Interface changes in a minibinder against an Actinomycetes universal stress protein

The target was a protein of the universal stress protein family from Actinomycetes, or possibly one domain of it.

Target sequence: MAGRIVVGVDGSEPSLKALTWAAGQAALTGDSLRAVIAWEYPASWTTAPGVPPDFNPELLAEQILDESLAKALDPAVAAGVTRTVVSGNPAQALIDQAEGASLLVVGDRGHSGFKAAVLGSVSTRVAQHAPCPVVVVRGA

Starting binder sequence: HISLNVDMRDEDGKIVVYIEYARSRGGYRPEFIEENYIYVELRSPDSFPTLMLILYHVVNELLQ

Predicted starting complex, target first:
Amino acid sequence: MAGRIVVGVDGSEPSLKALTWAAGQAALTGDSLRAVIAWEYPASWTTAPGVPPDFNPELLAEQILDESLAKALDPAVAAGVTRTVVSGNPAQALIDQAEGASLLVVGDRGHSGFKAAVLGSVSTRVAQHAPCPVVVVRGA
Amino acid sequence: HISLNVDMRDEDGKIVVYIEYARSRGGYRPEFIEENYIYVELRSPDSFPTLMLILYHVVNELLQ
């Protein structure tokens, strides 16, 4: 039975590289690909008088996910990706989505050369707690 | 020119694999070198086929 690869997306360059890599892996294994974006109402979006009345973080997350798929993947490949939009902490959302998955793929900020990588807080928590193998993709 | 370095360690009872790879498309100037690295944490020996397919993916990327 074909498995499921889960990839975390936040619209950042590292997440786009992770998405492209994950799609390539899914093609090799025959697994399905699920792209996950998590949203919260962050304090940096909140100013008491300045919050627009039509602000919708879930809709924004959906737009970011759609744009990320379009940037990272050919349209035919993107059409086959399962889109998952959840509310909550990104690391916990990815850990939850990885239950039963074959692989979890996340991006991270590249920091050091070939000797060792310093993981970001999301990728560190995911790597420590995910119920499946984790790939952290770092570009130069 | 292609380089691939794979380092496998036992960290707290887990197998951790660091994969560093780079490709030069005709020179040694930084703009001609693509450098990538992947960190893989394997939870059990049953994950070994998954690791092999990851390595296969990396090699295919390098040969393009």

All structures and binding effects described here were predicted by computation, and none was measured in a laboratory.

(1) Leu42→Ser + Asn60→Asp was predicted to be harmful relative to the starting design, which remained the current lead. Leu42, on the binder's third strand, had made no persistent target contact, and Asn60, on its helix, had only grazed target Leu28. With both replaced, the binder could not be placed reliably on the target. Such sparse contacts did not explain the loss, and the effects of the two changes could not be separated.

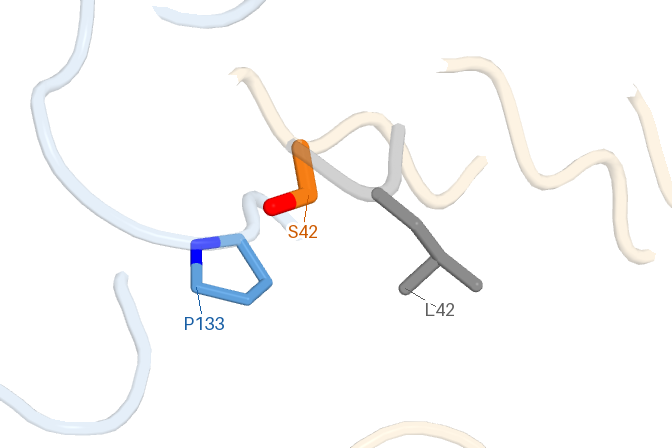
Leu42→Ser beside target Pro133, with the old side chain in gray, the new one in orange and the target in blue. Only one of the repeated predictions is pictured each time, with dashes for its possible hydrogen bonds; some don't hold up in repeat predictions, and the text doesn't count them.

(2) Ile54→Thr was expected to give a weaker binder and was not kept. Ile54, on the binder's helix, had rested against Trp21 of a target helix, whereas the variant had no well-defined bound position. Threonine is branched like isoleucine but is smaller and carries a hydroxyl, which probably made it a poorer partner for the indole ring.

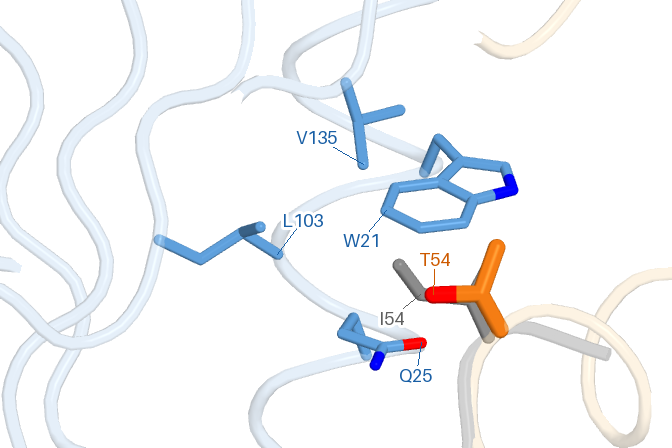
Ile54→Thr with target Trp21, Gln25, Leu103 and Val135.

(3) With Ile38→Leu, predicted binding was greatly improved, and this variant became the current lead. On the binder's third strand, Ile38 had contacted target Trp21. Leucine kept that contact and also reached Val135 and Val137, on the target strand with which the binder paired. Elsewhere, binder Tyr18 gained contact with target Lys115, and binder Tyr39 with target Leu119. Leucine is the same size as isoleucine but branches one carbon farther from the backbone, so the gain probably came from a better fit to this hydrophobic patch.

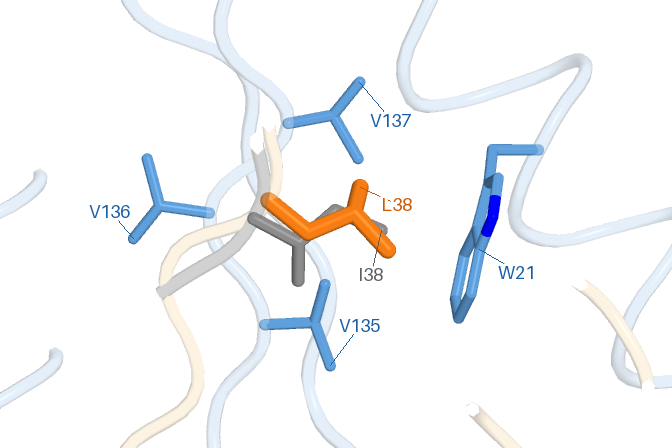
Ile38→Leu with target Trp21, Val135, Val136 and Val137.

(4) Tyr21→Leu made the modelled interface deteriorate sharply and was rejected. Tyr21, on the binder's second strand, had only brushed target Trp21, yet no dependable binding arrangement was found without it. That slight contact did not account for so large an effect. The aromatic ring may have supported the binder's own fold.

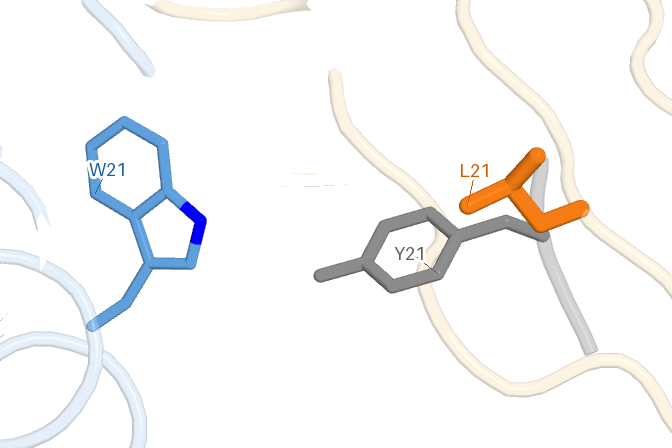
Binder Tyr21→Leu beside target Trp21.

(5) Leu38→Val was predicted to be very harmful, so the current lead kept Leu38. The leucine had lain against target Trp21, Val135 and Val137, while the placement of the valine variant was uncertain. Valine is shorter and, like the original isoleucine, branches next to the backbone. Together, the three residues suggested that this site needed the reach and shape of leucine as well as its hydrophobicity.

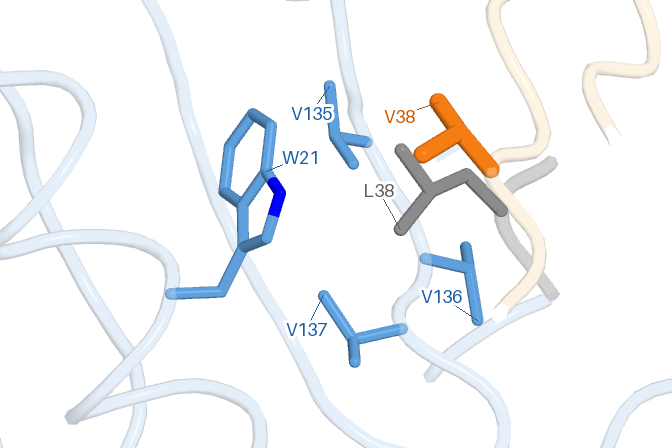
Leu38→Val, overlaid on the earlier design's pose, with target Trp21, Val135, Val136 and Val137.

(6) His57→Ile greatly reduced predicted binding and was set aside. From the binder's helix, His57 had fitted against target Trp21, Gly24, Gln25 and Leu28 and had formed a hydrogen bond to Gln25. The variant could not be positioned with confidence. An isoleucine side chain cannot form that hydrogen bond, and its branched shape may have suited the target helix less well than a flat ring.

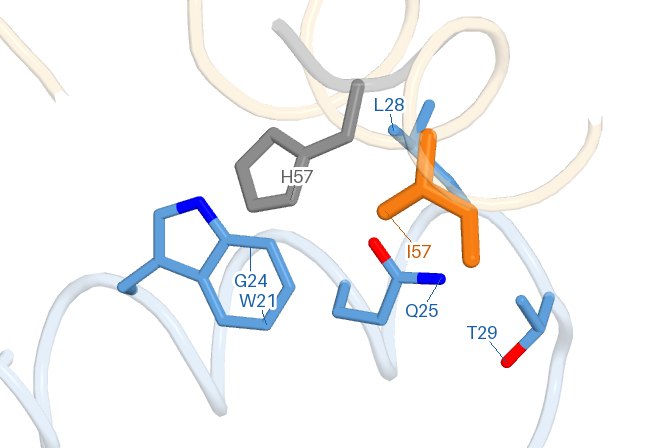
His57→Ile, overlaid on the earlier design's pose, with target Trp21, Gly24, Gln25, Leu28 and Thr29.

(7) The Leu42→Asn variant was expected to be a much weaker binder and was dropped. In the current lead, Leu42 had only glancing contact with target Pro133, too little to explain why the variant lacked a reliable binding mode. Both polar replacements here, asparagine and the serine in variant 1, were accompanied by losses. A nonpolar side chain may therefore have been needed to hold the end of the binder's third strand in place.

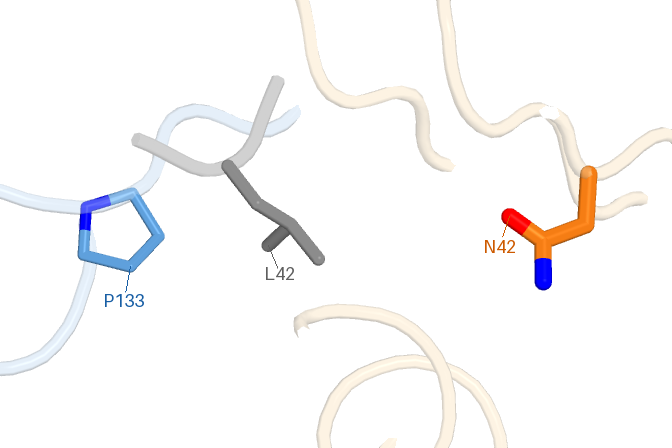
Leu42→Asn, overlaid on the earlier design's pose, beside target Pro133.

(8) With Ser47→Glu, the modelled interface improved, and the change joined Leu38 in the current lead. Ser47, near the start of the binder's helix, had scarcely reached target Pro133, whereas glutamate lay against it. Its longer chain probably offered methylene groups to the proline ring, and no salt bridge was seen for it. Nearby, binder Arg43 settled against target Pro131 and exchanged a hydrogen bond to the backbone of target Ala130 for one to that of Pro131.

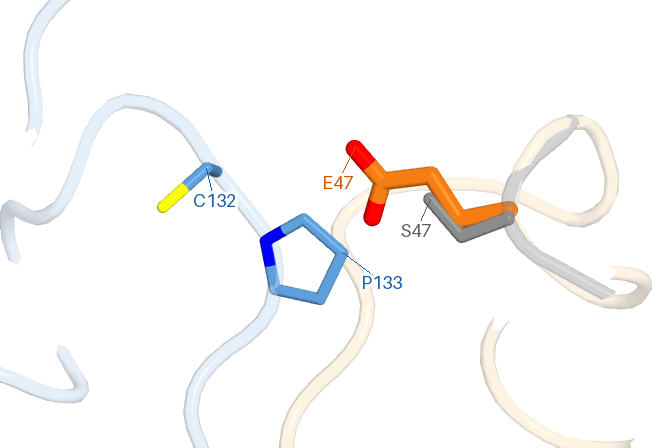
Ser47→Glu with target Cys132 and Pro133.

(9) Glu41→Val was predicted to be strongly harmful, and the current lead stood. On the binder's third strand, valine preserved the main-chain hydrogen bond with target Val134 but lost the contact that glutamate had made with target Ala127. The binder also shifted: its Asp7 lost both packing and a salt bridge with target Lys115, and its Tyr18 left target Phe114. Hydrogen bonds gained from binder Arg43 to the backbone of target Ala127 and Ala130, and from binder His57 to target Trp21, apparently did not compensate.

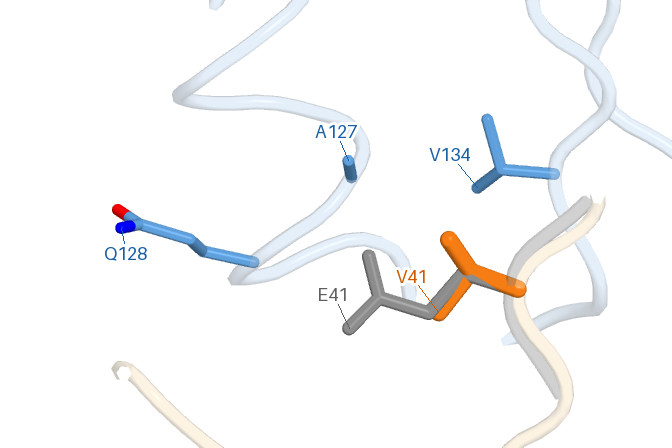
Glu41→Val with target Ala127, Gln128 and Val134.

(10) Arg29→Ser + Phe48→Leu left predicted binding essentially unchanged and was not carried forward. Neither position 29, in a binder loop, nor position 48, in its helix, had lasting contact with the target before or after. This probably explained why smaller side chains were tolerated.

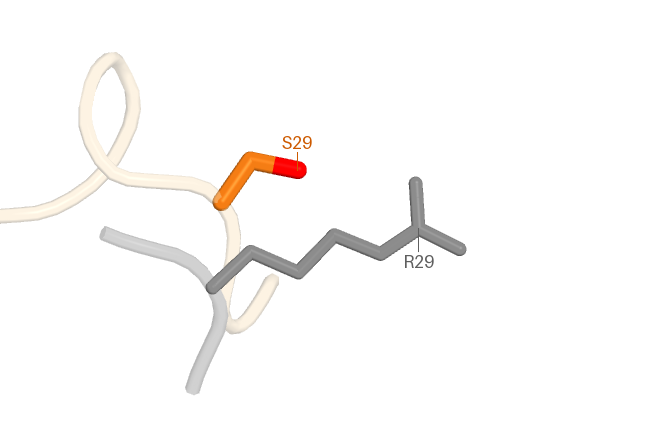
Arg29→Ser, with no target residue close enough to be drawn.

(11) Glu41→Val + Tyr56→Glu was predicted to be helpful, and both changes entered the current lead alongside Leu38 and Glu47. This time Val41 retained both the main-chain hydrogen bond with target Val134 and the contact with target Ala127. On the binder's helix, Glu56 leaned on target Leu28 as tyrosine had. Binder Lys14 gained contact with target Gln128, while binder Tyr18 and His57 lost contact with target Lys115 and Leu28, respectively. Comparison with variant 9 showed that Glu56 helped in the presence of Val41, although the contacts did not make the reason clear. Glu56 was not tested alone, so whether Val41 added anything remained unknown.

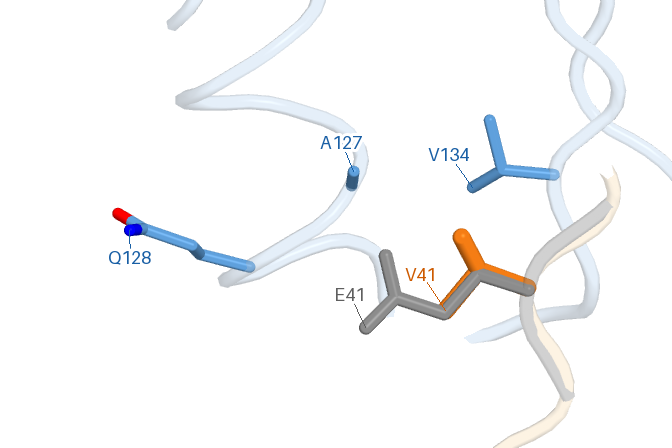
Glu41→Val in the paired variant, with target Ala127, Gln128 and Val134.

(12) After Arg43→Tyr + His57→Met, the modelled interface deteriorated, and neither change was kept. In the loop following the binder's third strand, tyrosine gave up arginine's contacts with target Pro131. It instead formed a hydrogen bond to the backbone of target Ala127 and lay against Ala130, Cys132 and Pro133. Met57 covered target Trp21, Gly24 and Gln25 and added Leu28, but lacked histidine's hydrogen bond to Gln25. Binder Lys14 also parted from target Gln128. The missing bond to Gln25 was a plausible cause, in line with variant 6, but neither change could be blamed alone.

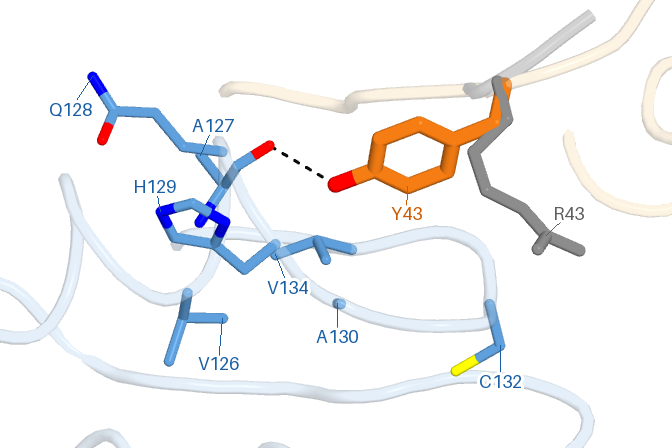
Arg43→Tyr with target residues including Ala127, Ala130, Cys132 and Val134.

(13) Tyr18→Asp + His57→Asn was predicted to be harmless but offered no gain, so the current lead was retained. On the binder's second strand, Asp18 lost the contact that tyrosine had made with target Phe114. Asn57 no longer reached target Trp21 or Gly24, but it touched Gln25 and Leu28 and kept the hydrogen bond to Gln25. Among the replacements at position 57, only asparagine was seen to preserve this bond, and only its variant held level. This suggested that the bond mattered, although the accompanying changes limited the inference.

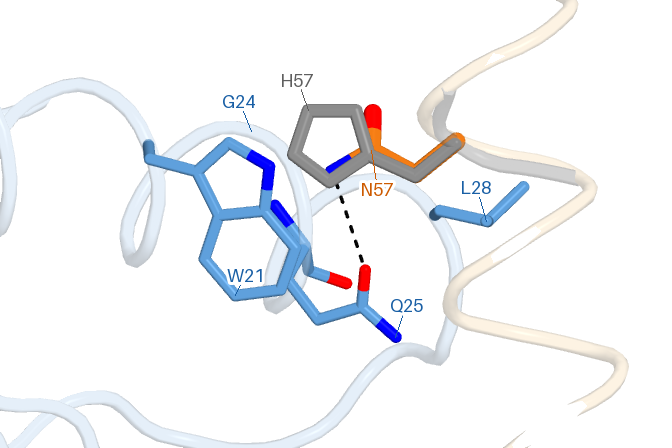
His57→Asn with target Trp21, Gly24, Gln25 and Leu28.

(14) With Glu35→Arg, predicted binding was about the same, and the change was not adopted. Either side chain, early in the binder's third strand, only skimmed target Ala140. Binder Glu20 gained contact with target Phe114 without evident benefit. Tolerance of a charge reversal suggested that charge mattered little at this edge of the interface.

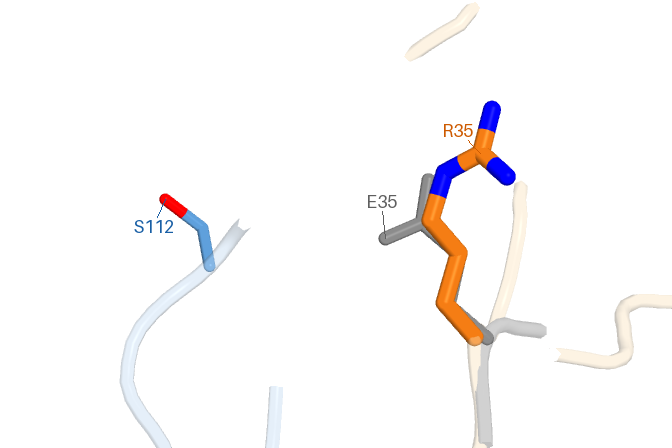
Glu35→Arg near target Ser112.

(15) Asp10→Ile was expected to be neutral and did not displace the current lead. Neither residue engaged the target consistently from this position on the binder's first strand, so the added hydrophobic surface apparently had no target partner. Binder Tyr18 regained contact with target Lys115, to no appreciable effect.

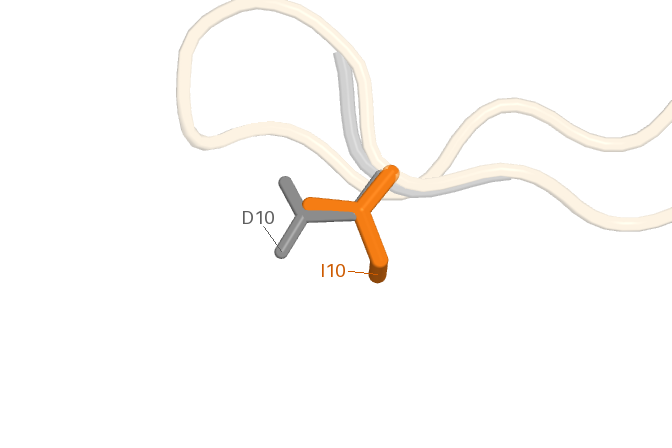
Asp10→Ile, with no target residue near enough to be shown.

(16) Glu61→Ile left the modelled interface neither better nor worse and was not retained. From late in the binder's helix, both side chains made only marginal contact with target Trp21, so the position was probably too peripheral to reward a hydrophobic residue. Binder Glu20 met target Phe114, and binder His57 gained a hydrogen bond to target Trp21, without a net advantage.

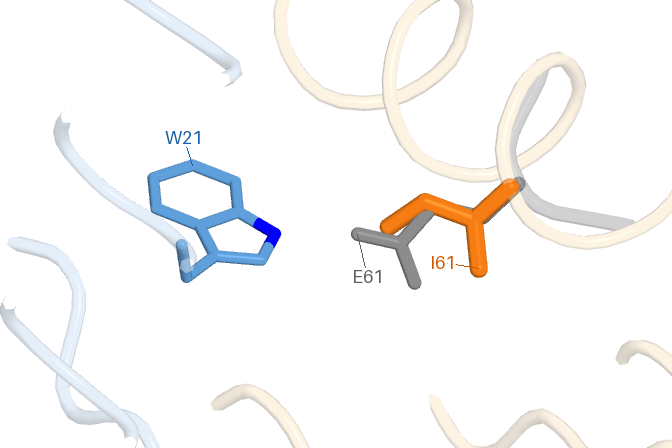
Glu61→Ile beside target Trp21.

(17) The Ile54→Asp variant was expected to be a far weaker binder and was discarded. In the current lead, Ile54 had nestled against target Trp21 and Val135, but with aspartate no trustworthy complex was obtained. Burying a carboxylate among nonpolar groups is costly because it must shed its water. Together with the threonine variant, this pointed to a need for hydrophobic bulk at this helix position.

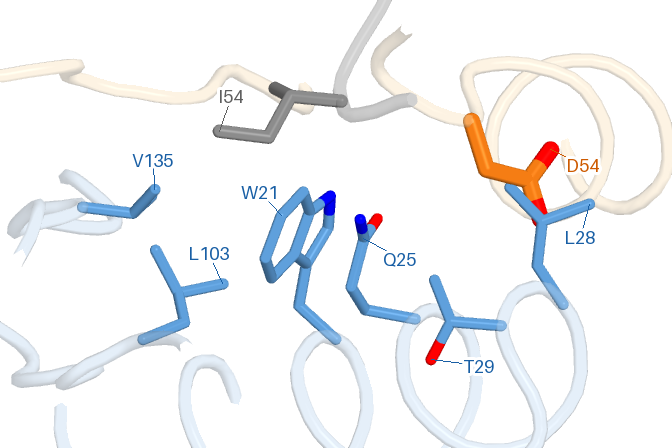
Ile54→Asp, overlaid on the earlier design's pose, with target residues including Trp21, Gln25, Leu103 and Val135.

(18) Tyr39→Thr left predicted binding largely unchanged, and the current lead kept its tyrosine. Threonine lost the ring's contacts with target Leu119 and Val136 but maintained the main-chain hydrogen bond with Val136. This position on the binder's third strand thus seemed to contribute mainly through its backbone, and threonine is well suited to a strand.

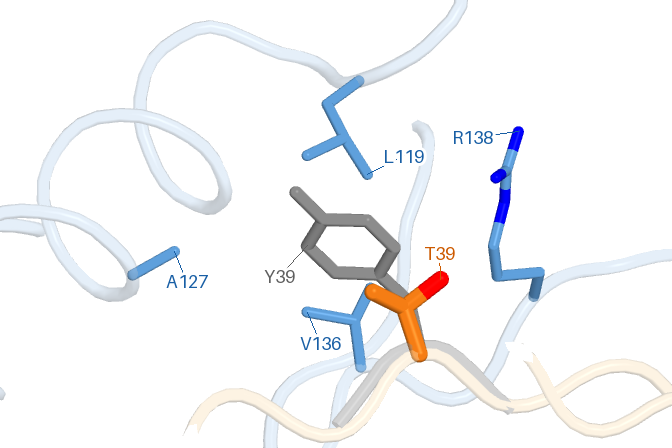
Tyr39→Thr with target Leu119, Ala127, Val136 and Arg138.

The best design in the series was variant 11, which carried Ile38→Leu + Glu41→Val + Ser47→Glu + Tyr56→Glu. It was predicted to bind far better than the starting design, and its interface was modelled with confidence.

Final binder sequence: HISLNVDMRDEDGKIVVYIEYARSRGGYRPEFIEENYLYVVLRSPDEFPTLMLILEHVVNELLQ

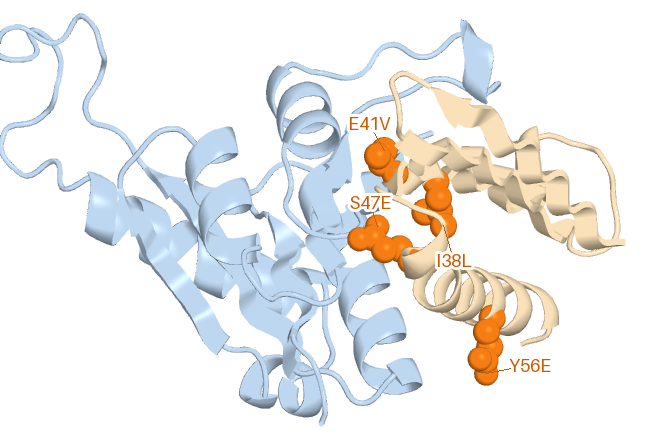
The whole final complex, with the target in pale blue, the binder in pale orange and the side chains that differ from the start as orange spheres.

Overall, the predictions favored a binder that paired a strand with the target's, through main-chain hydrogen bonds from binder positions 37, 39 and 41 to target Arg138, Val136 and Val134. Beside this pairing, they favored well-fitted hydrophobic side chains: leucine at binder position 38 against target Trp21, Val135 and Val137, and isoleucine at 54 against target Trp21 and Val135. Binder position 57 appeared to need a hydrogen-bonding partner for target Gln25, such as histidine or perhaps asparagine. At binder position 47, glutamate, long enough to reach target Pro133, was preferred to serine. Valine at 41 was favored only together with glutamate at 56.

In the binder, the predictions disfavored side chains branched next to the backbone at 38, polar or charged residues at 54, polar residues at 42, nonpolar residues at 57 and leucine in place of Tyr21. The changes tried at positions 10, 18, 29, 35, 39, 48 and 61 were tolerated without gain. Sparse target contact did not always mean that a position was free to vary, since the predictions strongly favored keeping binder Tyr21 and Leu42.